# Side-chain changes in a minibinder against a CopY family regulator

A protein surface that mixes charged, hydroxyl-bearing and hydrophobic side chains poses an awkward chemical problem. A binder has to cover the nonpolar atoms closely while offering a partner to each polar group that it cuts off from water. The site considered here, on a CopY family transcriptional regulator from Actinomycetes, spread such a mixture across helices, strands and loops.

Target sequence: MAGERTRERGELEGEVMRILWEASEPLSAREIQAVFTGHVPAYTTLMTALERLQKKGDVVRSGDSPRKVRFHAARSGDEHVGRSMMSALDGAGDRQAALLQFAGHLAEEDLDLLRSAITGKTSRKRR

Starting sequence of the 64-residue minibinder: QSAEERRRQKREMKAALEWLMENYGELVSDEDLLALFYAWRDGDARRFWRLFRRVMREVARALQ

All the structures and binding outcomes that follow were computed, and none was measured. Each candidate in this ranked series carried one change to the parent sequence, meaning the best design up to that point, and was compared with that parent.

## Tyr38Asp

Aspartate replaced Tyr38 in the binder's second helix. The starting design could not be placed reliably on the target, so the tyrosine had no assignable contacts. Predicted binding stayed about the same, and the change was not kept. Asp38 lay near the target's Glu51, where repulsion between like charges may have offset any benefit.

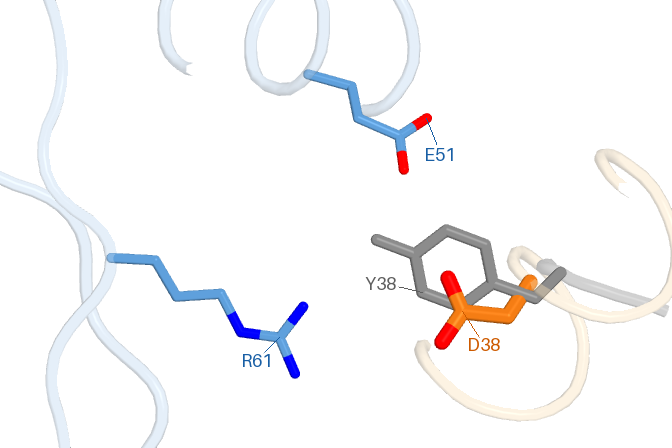
The binder's Tyr38Asp change near target Glu51 and Arg61, with the old side chain in gray, the new one in orange and target residues in blue. The close-ups each come from a single predicted structure, whose polar contacts are dashed; the text follows the consensus of the predictions, so the two can differ.

## Asp30Tyr

Asp30, also in the binder's second helix and without known partners, became tyrosine. This candidate was predicted to bind worse and was set aside. A small acid had given way to a large aromatic ring, but no dependable structure showed which difference mattered.

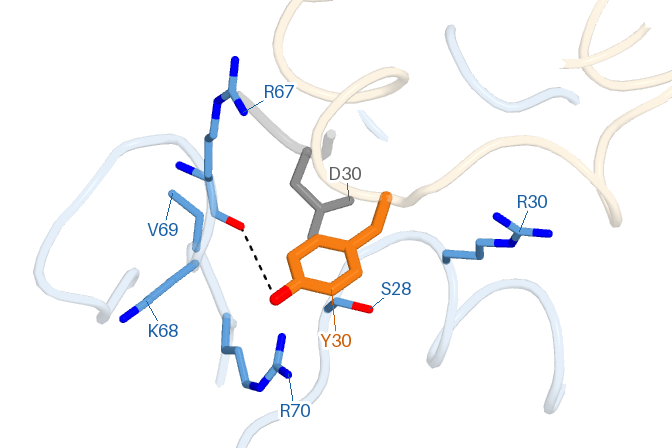
Asp30Tyr, shown with target residues Ser28, Arg30, Arg67, Lys68, Val69 and Arg70.

## Arg41Ile

Isoleucine took the place of the binder's Arg41, a second-helix residue whose contacts were undetermined. The candidate came out roughly level in the prediction, so arginine stayed. With both complexes uncertain, the tie said little about the value of the positive charge.

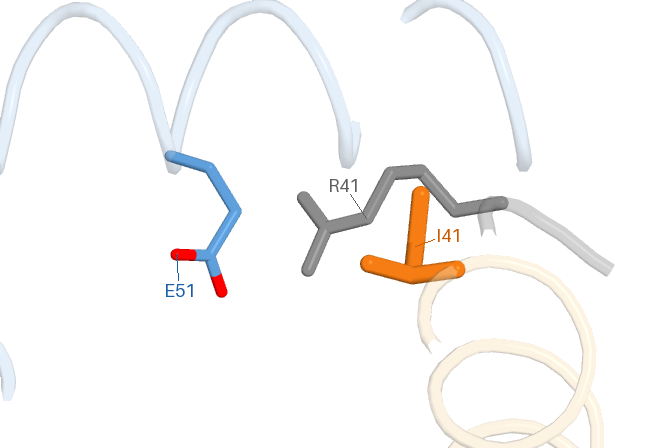
Arg41Ile beside the target's Glu51.

## Phe37Arg

Phe37, with no established contacts from its place in the binder's second helix, was exchanged for arginine. The change was predicted to impair binding and was dropped. Losing a hydrophobic ring was a plausible cause, although the binder's placement remained too doubtful to confirm it.

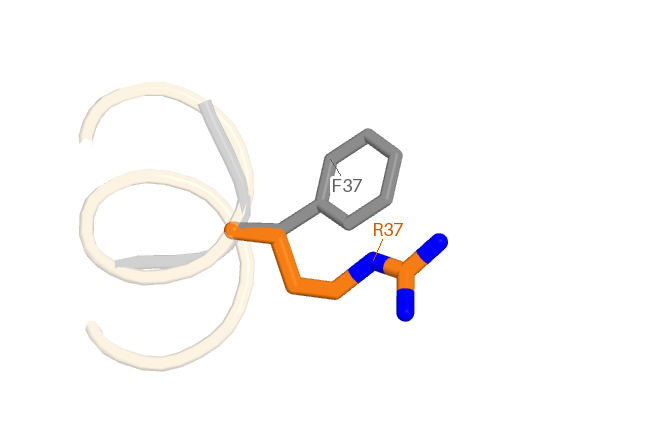
Phe37Arg, with the old binder superimposed on the new pose and no target residue near enough to draw.

## Leu17Phe

In the binder's first helix, Leu17, whose partners were unknown, became the larger but still hydrophobic phenylalanine. The prediction hardly moved, and leucine was retained. The complex was still poorly defined, leaving open whether the ring fitted.

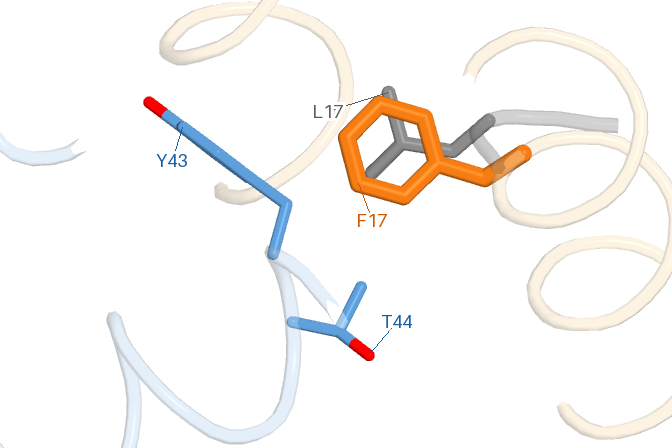
Leu17Phe alongside target Tyr43 and Thr44.

## Asp30Ile

This candidate put isoleucine in place of the binder's Asp30, which had no assignable contacts. It came out behind in the prediction and was discarded. No trustworthy structure emerged, but setbacks with both tyrosine and isoleucine suggested a preference for a small or acidic side chain.

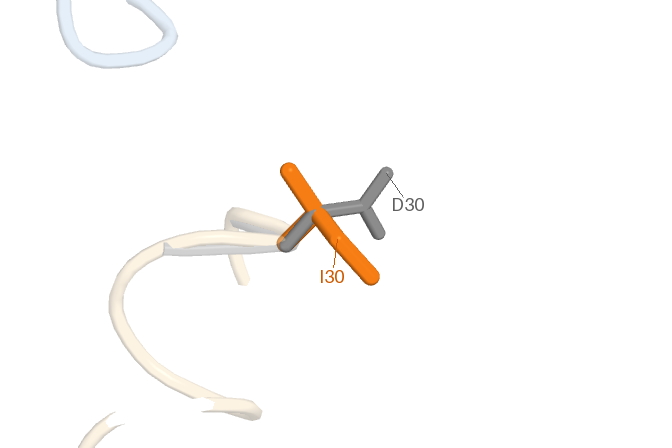
Asp30Ile, with the old binder overlaid on the new pose and no target residue within drawing distance.

## Leu33Tyr

Tyrosine was substituted for Leu33, a residue of the binder's second helix with undefined contacts. The candidate was predicted to bind worse, leaving the parent sequence in place. Extra bulk may have been unwelcome, though the uncertain complex offered no direct explanation.

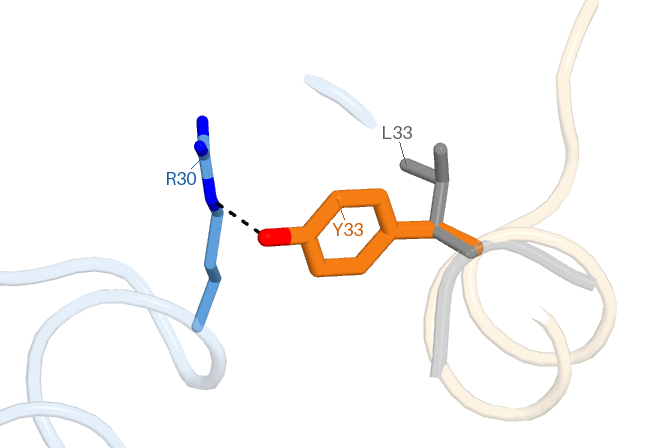
Leu33Tyr and target Arg30, with the old binder superimposed on the new pose.

## Trp40Phe

The binder's Trp40, another second-helix residue without identified partners, became the smaller aromatic phenylalanine. Predicted binding was essentially unchanged, and tryptophan stayed. The placement remained unreliable, so contacts could not explain the tie.

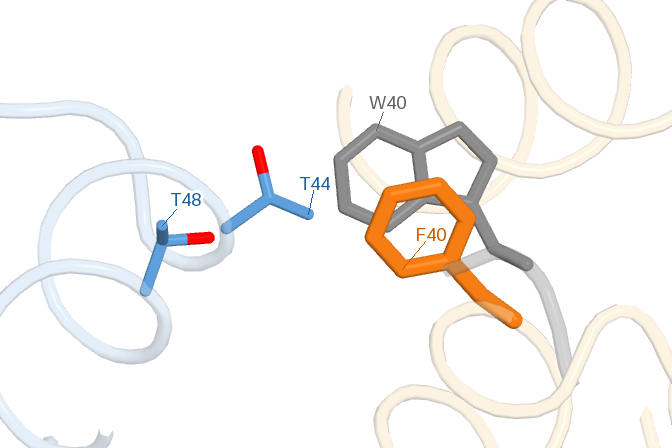
Trp40Phe near target Thr44 and Thr48.

## Leu33Gly

The binder's Leu33, its partners unknown, was changed to glycine. This candidate came out far ahead in the prediction and became the parent sequence. The binder now had a well-defined position, with Gly33 just grazing the target's Tyr43.

So slight a contact was unlikely to supply much attraction itself. Taken with the tyrosine result, it suggested that a bulky side chain here obstructed the approach, and that removing it let neighboring residues reach the target.

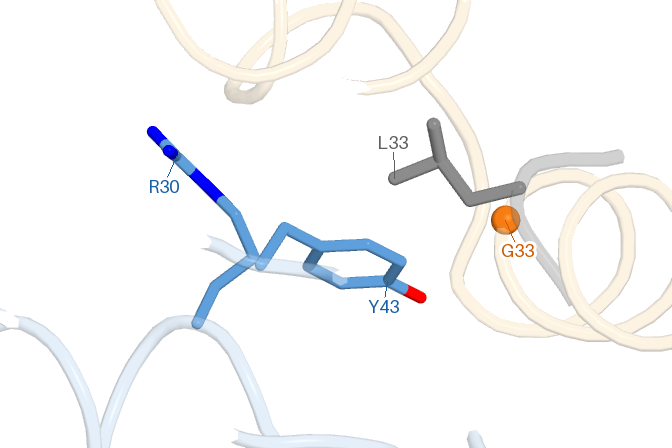
Leu33Gly with the target's Arg30 and Tyr43.

## Met21Tyr

Met21 in the binder's first helix was changed to tyrosine. The methionine had rested against target Arg30 and Tyr43, with a hydrogen bond from its backbone to Arg30. Predicted binding was far worse, so methionine stayed. The complex was no longer well defined, perhaps because a rigid ring could not fit where a flexible chain had.

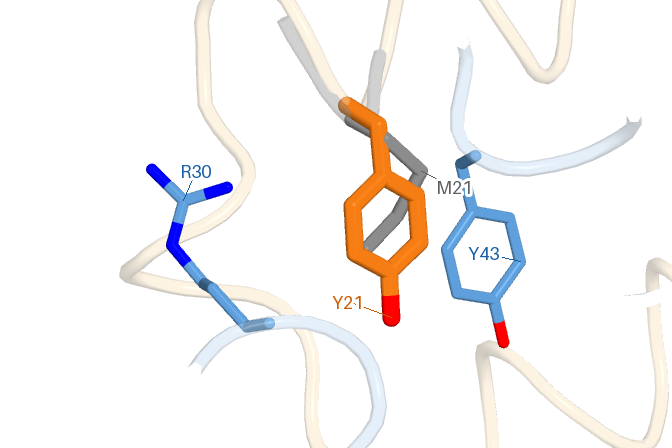
Met21Tyr beside target Arg30 and Tyr43.

## Leu17Met

Methionine replaced the binder's Leu17, which in this parent lay against target Tyr43 and Thr44. The change was predicted to impair binding and was not kept. Met17 touched only Thr44. A salt bridge appeared between binder Glu31 and target Arg67, but apparently did not repay the lost packing.

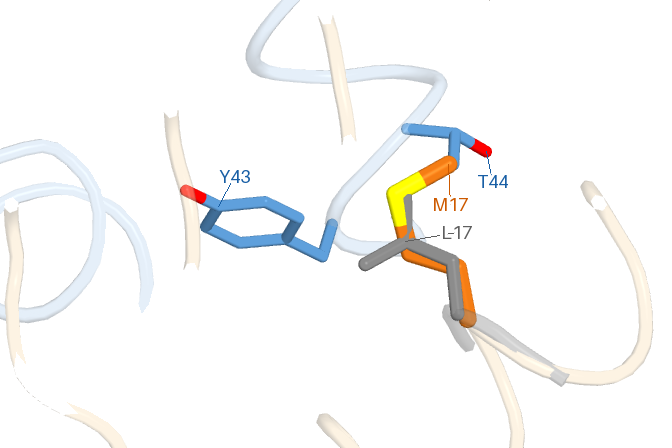
Leu17Met with target Tyr43 and Thr44.

## Leu34Pro

Leu34, which touched target Val69 from the binder's second helix, became proline. The candidate fell far behind in the prediction and was dropped. Pro34 kept that contact, and binder Tyr38 gained one with target Met47. However, binder Leu17 and Glu18 lost their packing against target Tyr43 and Ala42, respectively, and binder Asp30 lost its hydrogen bond to the Val69 backbone. Proline lacks the amide hydrogen used in helical hydrogen bonding, so it may have distorted the helix and shifted the interface.

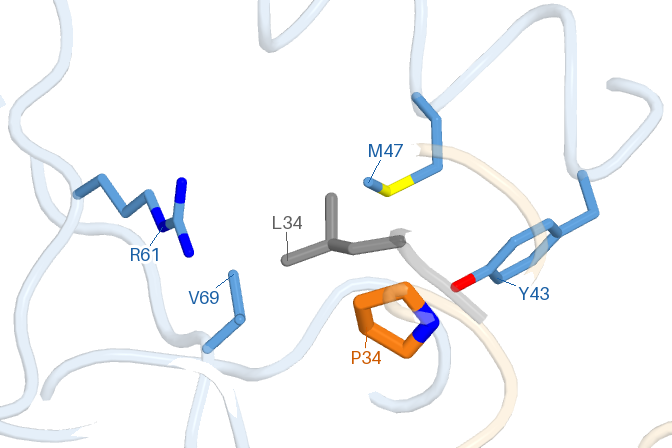
Leu34Pro among target Tyr43, Met47, Arg61 and Val69.

## Leu17His

Histidine was tried in place of binder Leu17, the neighbor of target Tyr43 and Thr44. This candidate was predicted to bind far worse and was rejected. It had no reliable placement, and a polar ring was probably a poor substitute for leucine's hydrocarbon surface.

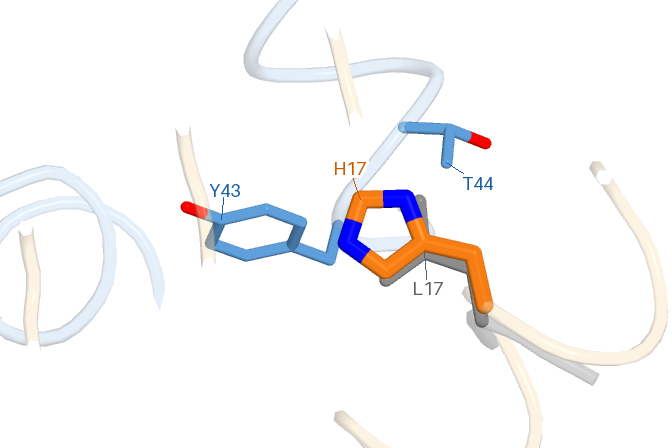
Leu17His next to target Tyr43 and Thr44.

## Phe37Asn

The binder's Phe37, now lying against target Met47 and Thr48, was changed to asparagine. Predicted binding was severely impaired, and the parent sequence stood. The complex became uncertain, plausibly because a short polar amide could not cover the same nonpolar surface.

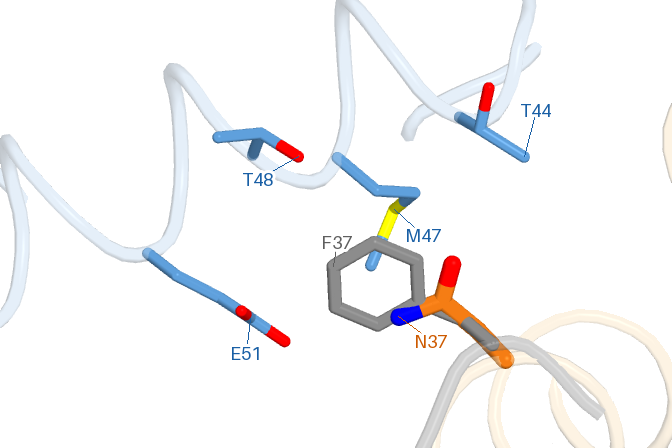
Phe37Asn facing target Thr44, Met47, Thr48 and Glu51.

## Phe37Met

Methionine then replaced binder Phe37 at its contact with target Met47 and Thr48. The candidate came out far behind in the prediction and was discarded, with no dependable binding geometry. Since arginine, asparagine and methionine had all fared worse, the ring's broad, flat shape seemed to matter beyond hydrophobicity alone.

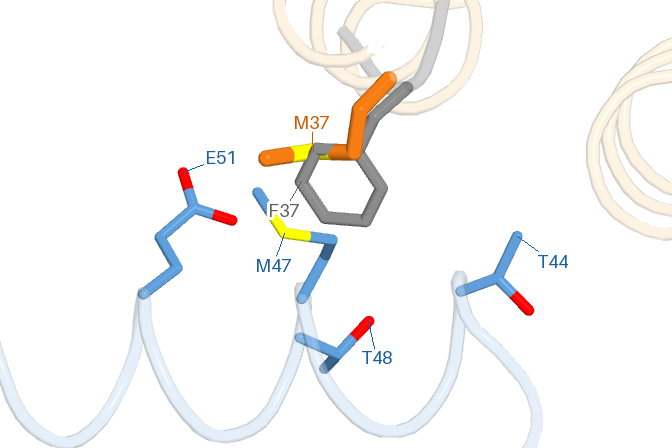
Phe37Met with target Thr44, Met47, Thr48 and Glu51.

## Gly25Glu

Gly25 in the binder's first helix, which lightly brushed target Arg30, became glutamate. The candidate was predicted to bind far worse, so glycine remained. An acid near arginine might have formed a salt bridge, but no reliable complex resulted. Space may have been too tight, or the backbone may have needed glycine's flexibility.

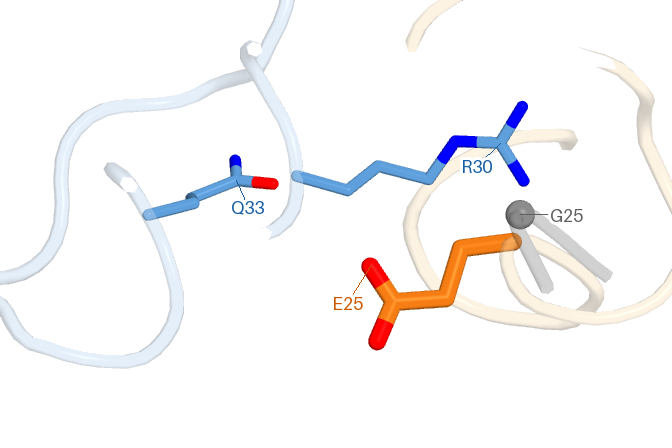
Gly25Glu near target Arg30 and Gln33.

## Leu17Trp

Tryptophan took the place of binder Leu17 against target Tyr43 and Thr44. The change was predicted to impair binding greatly and was dropped. The binder's position became uncertain, possibly because the double ring was too large. Leucine's shape seemed to suit this spot best, since phenylalanine had tied only in a parent that was already poorly placed.

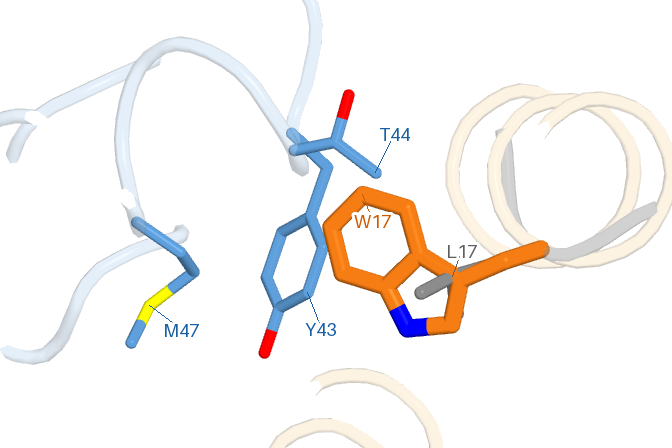
Leu17Trp overlaid on the earlier design's pose, with target Tyr43, Thr44 and Met47.

## Glu18Asp

Glu18 in the binder's first helix was shortened to aspartate. The glutamate had contacted target Ala42 and Thr44 and hydrogen-bonded to Thr44. This candidate was predicted to bind better and became the parent sequence, retaining Gly33.

Asp18 kept those interactions and added hydrogen bonds to the backbone of target Tyr43 and Thr44, while binder Lys14 gained a hydrogen bond to Thr44. With the charge unchanged, geometry was the likely reason: the shorter chain seemed to hold its carboxylate where the backbone amides could reach it.

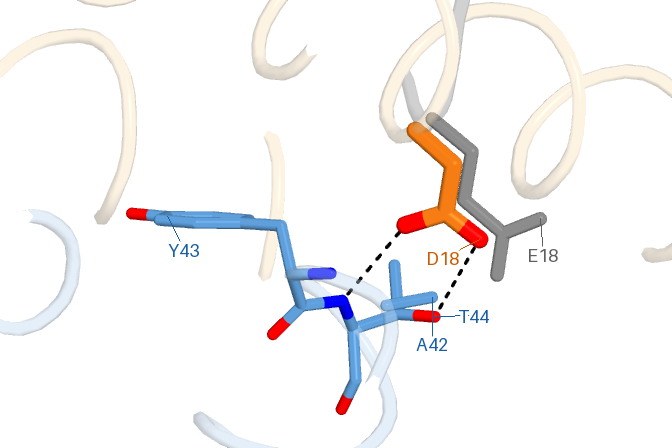
Glu18Asp beside target Ala42, Tyr43 and Thr44.

## Tyr38Leu

Leucine replaced the binder's Tyr38, which in this parent hydrogen-bonded to target Arg61. The change was predicted to improve binding and was kept. Leu38 only skimmed target Glu51, but binder Gly33 gained a backbone hydrogen bond to target Tyr43, and binder Phe37 now reached Glu51. A smaller side chain may have let the helix settle more closely, without the repulsive charge that aspartate had brought to the starting design.

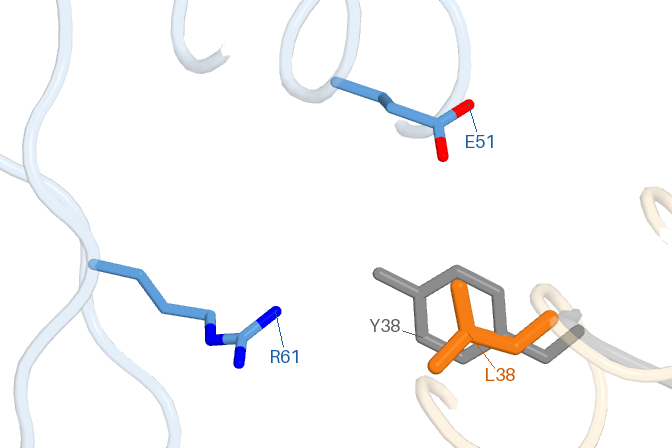
Tyr38Leu with target Glu51 and Arg61.

## Leu33Gly, Glu18Asp and Tyr38Leu together

The best design overall carried these three changes. It was predicted to bind far better than the starting design, with a confidently modeled interface.

Final sequence: QSAEERRRQKREMKAALDWLMENYGELVSDEDGLALFLAWRDGDARRFWRLFRRVMREVARALQ

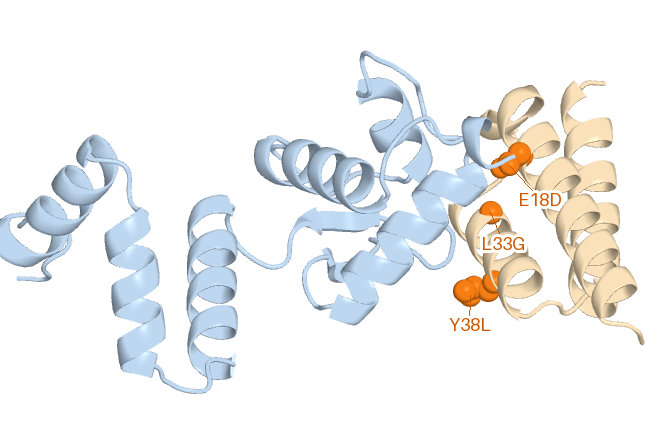
The whole final complex, with the target in pale blue, the binder in pale orange and side chains that differ from the start as orange spheres.

## What this target wanted from a binder

The predictions favored closely fitted hydrophobic side chains over the target helix bearing Tyr43. Binder Leu17 covered target Tyr43 and Thr44, binder Met21 met target Arg30 and Tyr43, binder Leu34 lay against target Met47 and Val69, and binder Phe37 spanned target Met47, Thr48 and Glu51.

They also favored short acids that could reach the target's backbone: binder Asp18 at Tyr43 and Thr44, and binder Asp30 at Val69. In the final model, binder Glu31 shared a backbone hydrogen bond with target Arg67, binder Arg41 formed a salt bridge with target Glu51, and binder Lys14 and Trp40 touched target Thr44, although no candidate showed these side chains to be necessary.

Elsewhere on the binder, the predictions favored leaving room, with glycine at positions 25 and 33 and leucine over tyrosine at 38. They weighed against bulk at 33, glutamate at 25, tyrosine at 21, proline at 34, tyrosine or isoleucine at 30, methionine, histidine or tryptophan at 17, and loss of the aromatic ring at 37.